Engineer: The target is a DUF2267 domain-containing protein.

Target sequence: MQDELTAAIAEDLGINGLPPKEQQELITQFGEVALKAATLAVFEKLVPEKRDEFAKLAGAGDANALKVFLDHEVPAHETVVKAAVADEIKRFKDFQSRDAV

Starting nanobody, numbered sequentially along its chain: EVQLVESGGGLVKPGGSLRLSCAASGFTAGGYKMAWFRQAPGKEREFVSAILVLGNTHYADSVKGRFTISRDNAKNSLYLQMNSLRAEDTAVYYCAAGDPFDGSRLRPENFSYWGQGTLVTVSS

The predicted pose of the binder on its target:
Amino acid sequence: MQDELTAAIAEDLGINGLPPKEQQELITQFGEVALKAATLAVFEKLVPEKRDEFAKLAGAGDANALKVFLDHEVPAHETVVKAAVADEIKRFKDFQSRDAV
Amino acid sequence: EVQLVESGGGLVKPGGSLRLSCAASGFTAGGYKMAWFRQAPGKEREFVSAILVLGNTHYADSVKGRFTISRDNAKNSLYLQMNSLRAEDTAVYYCAAGDPFDGSRLRPENFSYWGQGTLVTVSS
């Protein structure tokens, strides 16, 4: 269920207490940020010679081809992605609790 | 289409009060960091106040204790209560909204959406 995934993301971000409309907006925005962070983190693990091929595969939208490529070129890519997403969550939560001025 | 529309500006004597409003449309304001900036004639736009997604608020030193930022999510609106106004508070006041995930800064470049501004004049 999308509701269960949404609830898990909201819990990770610490936004469970917000009204549903705000939670949905934040989850949508987070999804975009998390994807960019994950993509960059994987990109940085690639040897420079393979980076153009990664960009082509990511742009083509063939998830199976991209997974096969990453399984070979970045064996730990799932761990890299999880760490990048966790970092984004931490940055968001830290900023919300600090004086930013 | 995202829109921010400020209102509530006007002429007020020193020591007086004004309440600014910012009506948001085309997005859920409670999912964004929201801020007020101001620009006096001949000066750079400066930070006034912000309210973050989880409710933490920030104020420029020059307005602390006199201004209060608030948000009403049901009305999709941002407010600035301005008390004990001084001549130096004369400026065009702008409402702004920014992505809460963009690196946690409160400078003008960290806000993507801006209102057109409302003029506040504090004068005898």

Every structure and outcome here comes from a computed prediction of the interface, with nothing measured.

The first step changes the binder's G to P at position 30 and F to I at position 101. What happens?

Analyst: The modelled interface deteriorates sharply, so the starting design remains the current lead. Binder G30, in CDR1, only grazes target E22, but F101, in CDR3, sits against target L13, L26, Q29, F30, V33 and F92. Isoleucine may cover this largely hydrophobic patch poorly, and proline may distort CDR1. The variant has no reliable placement, so its contacts are unknown.

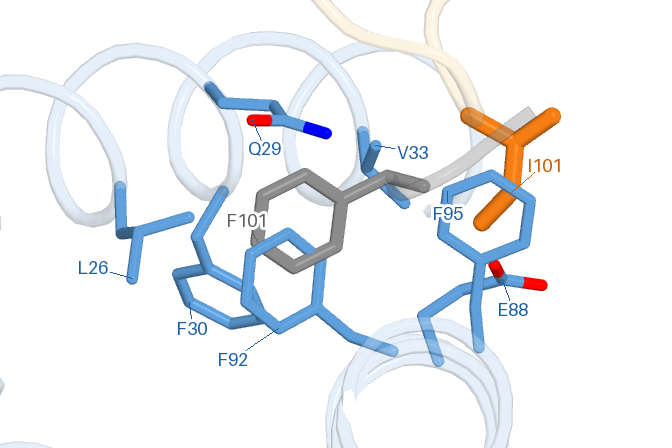
F to I at binder position 101 near target L26, F30, V33 and F92, with the old side chain gray, the new one orange and target residues blue. Here and below, any dashes link polar atoms that lie close in one sampled model; the text follows the consensus of the predictions, so the two can differ.

Engineer: What about G to S at position 31 with F to L at position 101?

Analyst: Again the modelled interface deteriorates badly, and no dependable pose emerges. In the current lead, the backbone of G31 hydrogen-bonds to target Q29. Leucine keeps position 101 hydrophobic but lacks the broad ring, which may matter, though either change could be responsible.

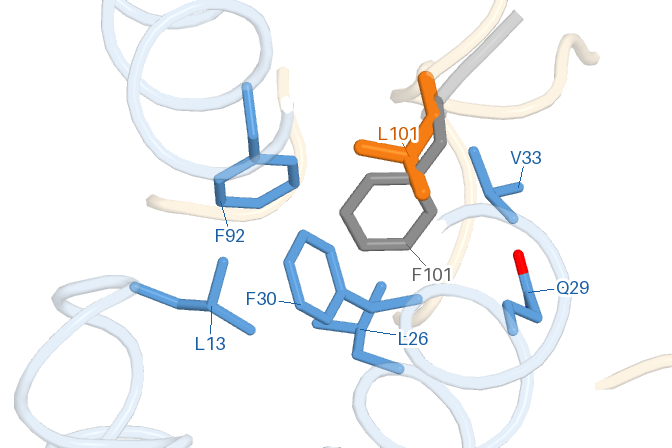
F to L at binder position 101, among target L13, L26, F30 and F92.

Engineer: Next come G to K at position 30, K to L at position 33 and H to K at position 58.

Analyst: The modelled interface deteriorates. Binder G30 and K33 only brush target E22 and F95, respectively, while H58, in CDR2, rests on target D99 and A100. Lysines near acidic residues sound attractive, but the pose is too uncertain to show any salt bridge.

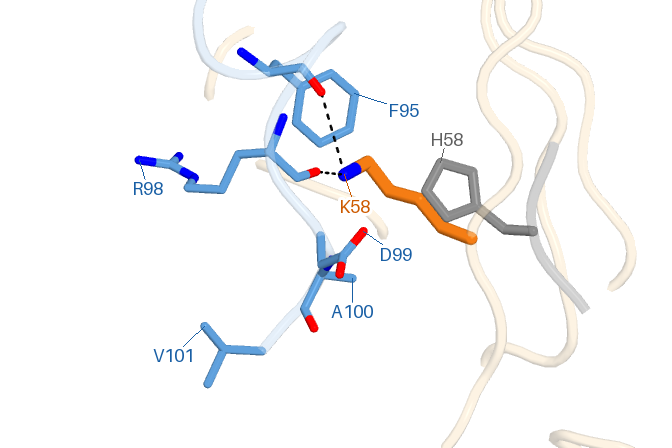
H to K at binder position 58, beside target R98, D99 and A100.

Engineer: And G to R at position 31 alone?

Analyst: That makes the modelled interface deteriorate. The glycine's backbone bond to target Q29 brings this part of CDR1 close to a helix, perhaps too close for a long arginine. Without a trustworthy pose, that remains an inference.

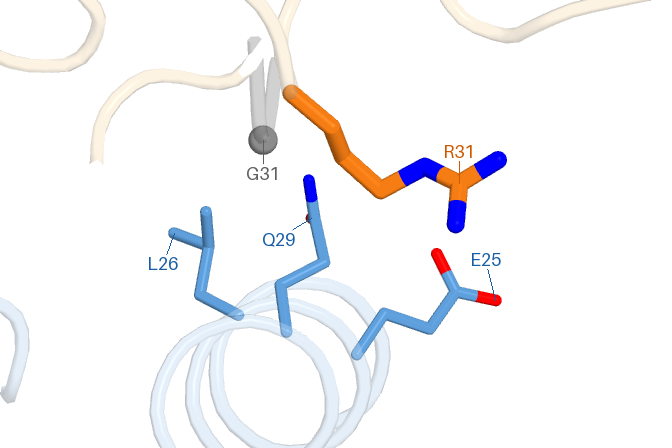
G to R at binder position 31, near target E25, L26 and Q29.

Engineer: How does H to Y at position 58 fare with F to L at position 101?

Analyst: The modelled interface deteriorates severely, with no clear docking position. Whether tyrosine could take over the histidine's contacts with target D99 and A100 is unknown. Leucine at 101 has now fared badly alongside different changes, which casts suspicion on the missing ring.

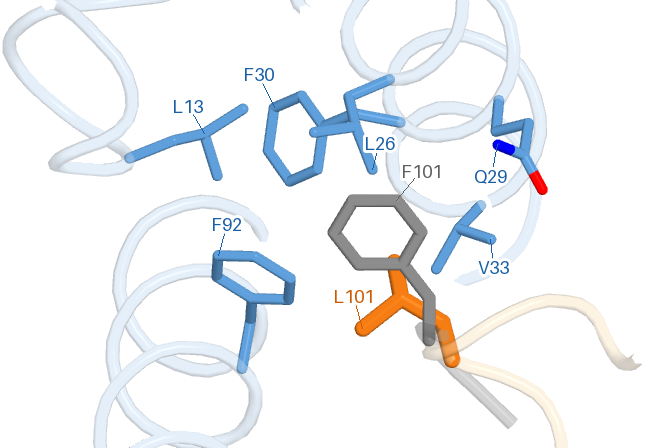
F to L at binder position 101, overlaid on the earlier design's pose beside target L26, F30 and F92.

Engineer: What does D to S at position 102 do?

Analyst: The modelled interface deteriorates. Binder D102 has no consistent contact with the target, and the variant cannot be placed reliably, so contacts do not explain this. The aspartate might help shape CDR3 next to F101.

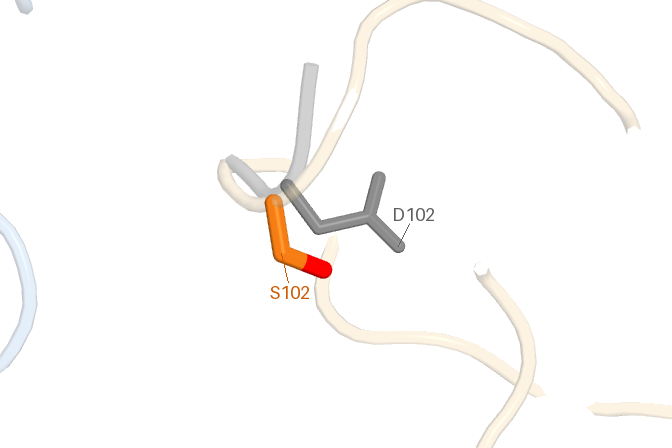
D to S at binder position 102, with no target residue close enough to draw.

Engineer: Suppose the only change is L to I at position 52.

Analyst: The modelled interface deteriorates steeply. Binder L52, in CDR2, lies against target F95 and Q96, whereas isoleucine leaves the pose unresolved. The two are alike in size and hydrophobicity, so shape is the likely issue: isoleucine branches closer to the backbone.

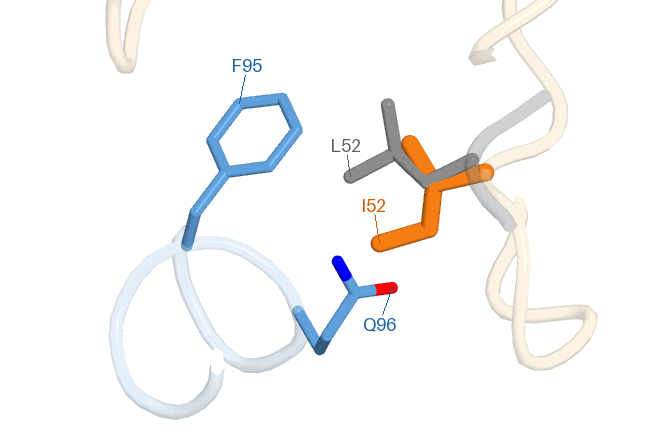
L to I at binder position 52, next to target F95 and Q96.

Engineer: And L to I at position 52 together with P to L at position 100?

Analyst: Here too the modelled interface deteriorates greatly, without a credible pose. Binder P100 touches target L26 and Q29 in the current lead and may stiffen CDR3. Since the isoleucine is so damaging alone, this step says little about the proline.

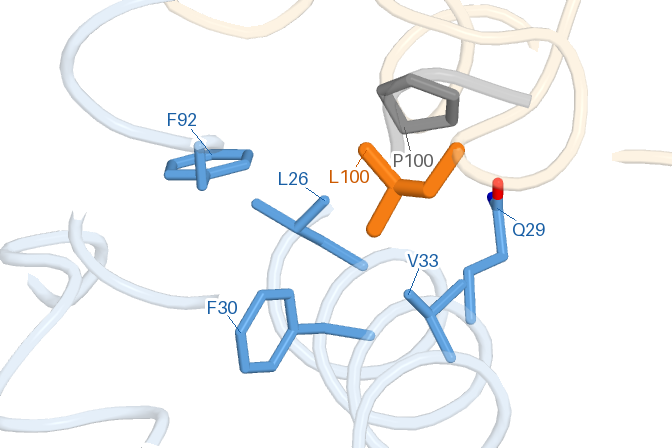
P to L at binder position 100, near target L26, Q29 and F92.

Engineer: The next step combines G to S at position 30, L to Y at position 52 and F to L at position 101.

Analyst: A large deterioration of the modelled interface follows. The changes replace both the binder's leucine against target F95 and its ring against the patch around target F30. Tyrosine may be too bulky for the former and leucine too small for the latter, but the new contacts cannot be established.

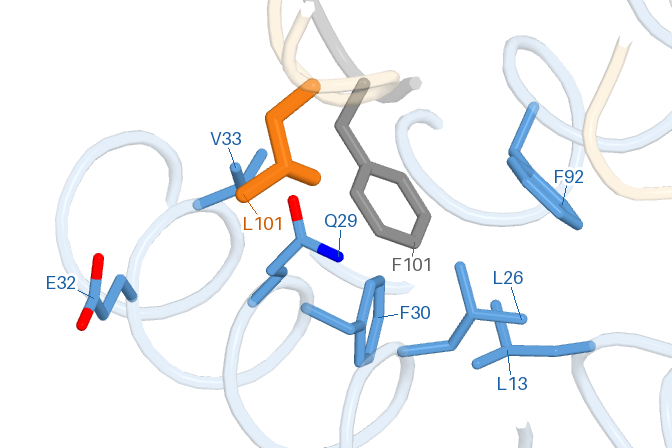
F to L at binder position 101, superimposed on the earlier design's pose with target L13, L26, F30 and F92.

Engineer: What if L to Y at position 52 comes with F to T at position 101?

Analyst: The modelled interface deteriorates heavily, and the binder's placement is uncertain. Small, polar threonine seems a poor substitute for a ring against target L26, F30 and F92, though the tyrosine may share the blame. The starting design is still the current lead.

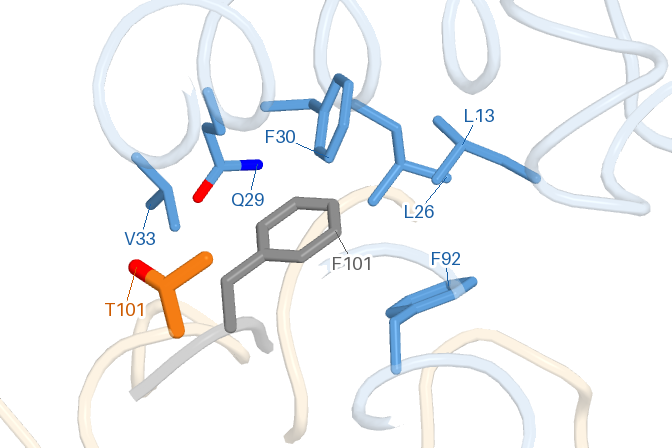
F to T at binder position 101, laid onto the earlier design's pose near target L26, F30 and F92.

Engineer: How about G to I at position 30 and P to T at position 100?

Analyst: With that pair, the modelled interface deteriorates drastically and offers no firm pose. Binder G30 skims target E22, and P100 meets target L26 and Q29. Glycine permits unusual backbone angles and proline restricts them, so either replacement could reshape a loop.

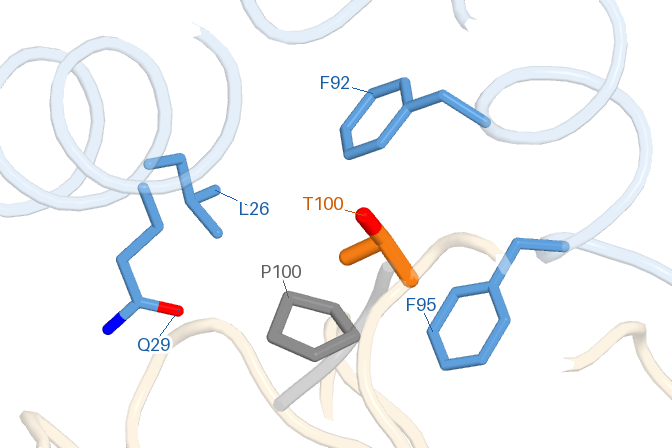
P to T at binder position 100, with target L26, Q29, F92 and F95.

Engineer: What comes of D to S at position 99?

Analyst: The modelled interface improves, and this variant becomes the current lead. Binder D99 lightly touches target Q29 and V33; serine only brushes Q29, and binder P100 stops packing against that glutamine. These contacts do not explain the gain. Possibly a small neutral group is easier to accommodate than a charge beside the hydrophobic patch.

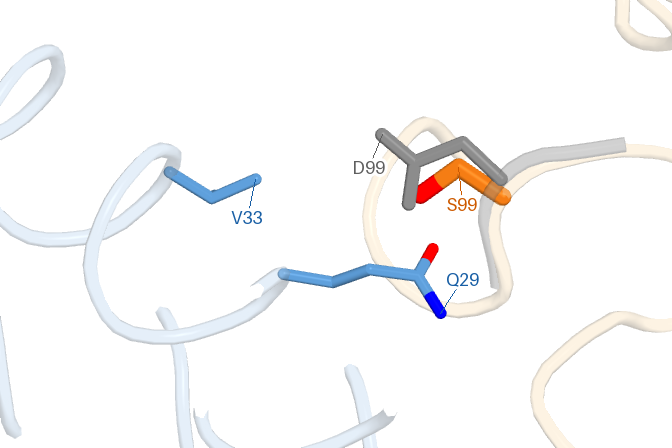
D to S at binder position 99, beside target Q29 and V33.

Engineer: From there, take G to Y at position 31, L to G at position 52 and F to N at position 101.

Analyst: The modelled interface deteriorates sharply, so none is kept. No pose is convincing, but glycine removes the side chain that meets target F95 and Q96, asparagine offers a polar group to the hydrophobic patch, and tyrosine could crowd target Q29. Any of these might contribute.

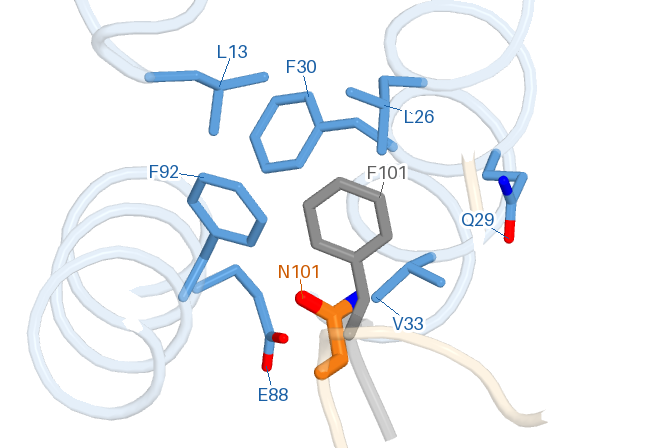
F to N at binder position 101, overlaid on the earlier design's pose among target L13, L26, F30 and F92.

Engineer: What about G to A at position 31 with K to V at position 33?

Analyst: This time the modelled interface improves, and both changes join the current lead. Binder A31 keeps the backbone bond to target Q29 and adds packing against target E25 and L26. Binder V33 rests on target F95, as the lysine does by this stage, while binder V53 loses contact with target F92. A methyl group may fill a space too tight for arginine, although the valine could also contribute.

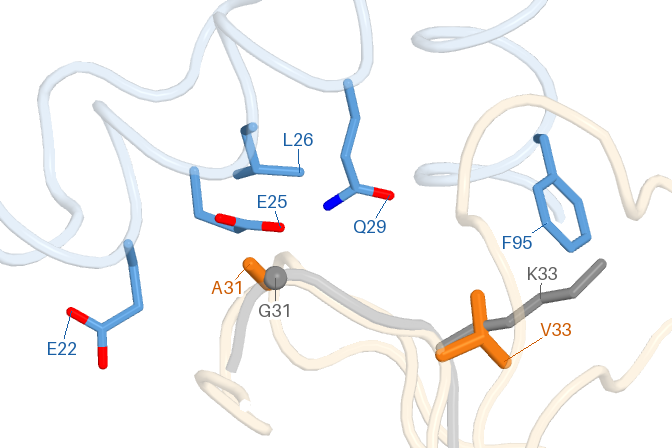
G to A at binder position 31 and K to V at position 33, with target E25, L26, Q29 and F95.

Engineer: Next are L to H at position 54 and F to W at position 101.

Analyst: The modelled interface deteriorates, and the current lead stands. Histidine hydrogen-bonds to the backbone of target G14 and meets F92 and Q96, but gives up leucine's contact with target L18 and the backbone bond to Q96. Tryptophan gains a hydrogen bond to target Q29 and loses L26. Elsewhere, binder V53 and N73 gain packing while Y32 loses it against target Q29. The new contacts apparently fail to repay the lost fit.

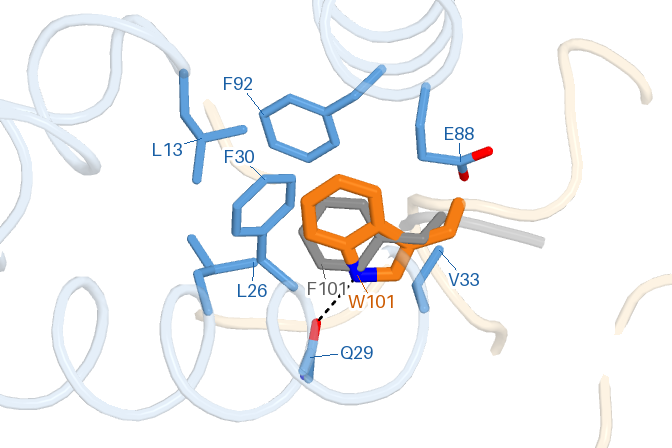
F to W at binder position 101, among target L13, L26, Q29, F30 and F92.

Engineer: And G to V at position 98, G to S at position 103 and L to F at position 106?

Analyst: Together they improve the modelled interface, and all are carried forward. Binder position 98 still makes no steady contact, and 103 still only grazes target F95. F106 replaces leucine against F95, where two aromatic rings may fit better. Binder S99 also gains a hydrogen bond to target Q29, and P100 gains packing on target L26. CDR3 may have settled differently, but no single change can take the credit.

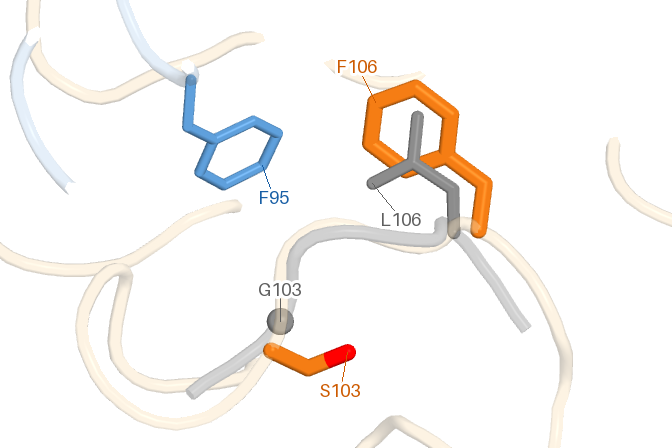
L to F at binder position 106 and G to S at position 103, beside target F95.

Engineer: What follows from V to F at position 33, V to Q at position 53 and S to K at position 103?

Analyst: The modelled interface deteriorates severely, so these are dropped. Binder F33 still meets target F95, and Q53 keeps the valine's contacts while adding a hydrogen bond to target Q96. However, K103 brings a positive charge near target R91, suggesting repulsion. Hydrogen bonds from binder Y32 to target E25 and from binder N56 to the backbone of target R98 also disappear, and binder H58 shifts from target R98 to D99.

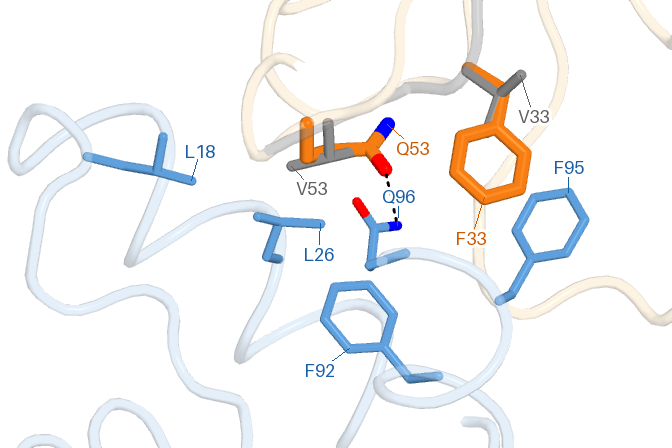
V to Q at binder position 53 and V to F at position 33, with target L26, F95 and Q96.

Engineer: How do S to A at position 99 and F to L at position 106 fare?

Analyst: The modelled interface deteriorates, leaving the current lead in place. Alanine lacks serine's hydroxyl and loses the hydrogen bond to target Q29. Leucine still contacts target F95, but binder L54 loses its backbone bond to target Q96. The missing bonds are a plausible cause, though the two changes cannot be separated.

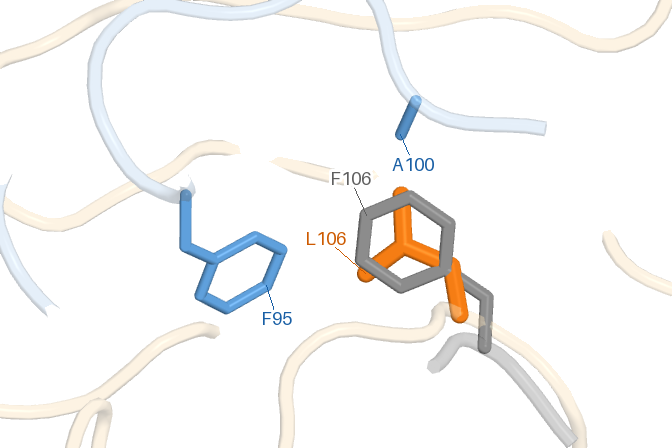
F to L at binder position 106, near target F95 and A100.

Engineer: Which design is best overall?

Analyst: The one carrying G to A at position 31, K to V at position 33, G to V at position 98, D to S at position 99, G to S at position 103 and L to F at position 106. Its modelled interface improves greatly on the start and is predicted with confidence.

Final sequence: EVQLVESGGGLVKPGGSLRLSCAASGFTAGAYVMAWFRQAPGKEREFVSAILVLGNTHYADSVKGRFTISRDNAKNSLYLQMNSLRAEDTAVYYCAAVSPFDSSRFRPENFSYWGQGTLVTVSS

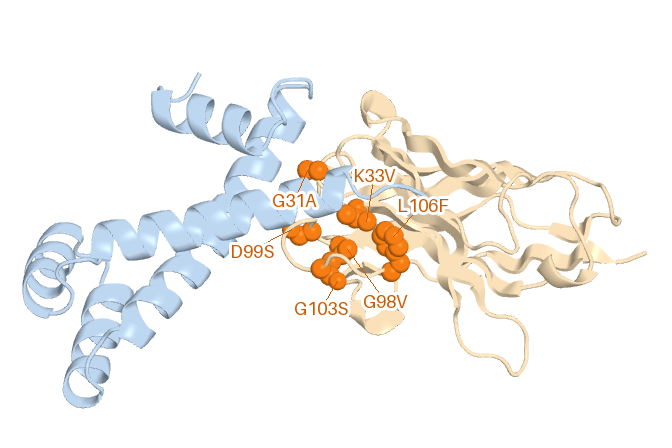
The whole final complex, with the target pale blue, the binder pale orange and side chains that differ from the start as orange spheres.

Engineer: So what does this target want from a binder?

Analyst: The predictions favor phenylalanine at binder position 101, covering the patch formed by target L13, L26, F30, V33 and F92. Every replacement fares worse, although each comes with other changes. Around target F95, they favor hydrophobic binder residues: specifically leucine at 52, with valine at 33 and phenylalanine at 106 supported only in combinations.

Near target Q29, small binder residues appear to suit best: alanine at 31, bonding through its backbone, and neutral serine at 99, offering a hydroxyl. The best design also retains binder T28 and Y32 against target E25, P100 against target L26 and F92, and the CDR2 hydrogen bonds from V53, L54 and N56 to the stretch around target Q96 and R98.

The predictions argue against isoleucine at binder position 52, arginine at 31 and serine in place of D102, even though that aspartate has no steady target contact. More tentatively, they discourage replacing binder P100 or putting a positive charge at 103, near target R91.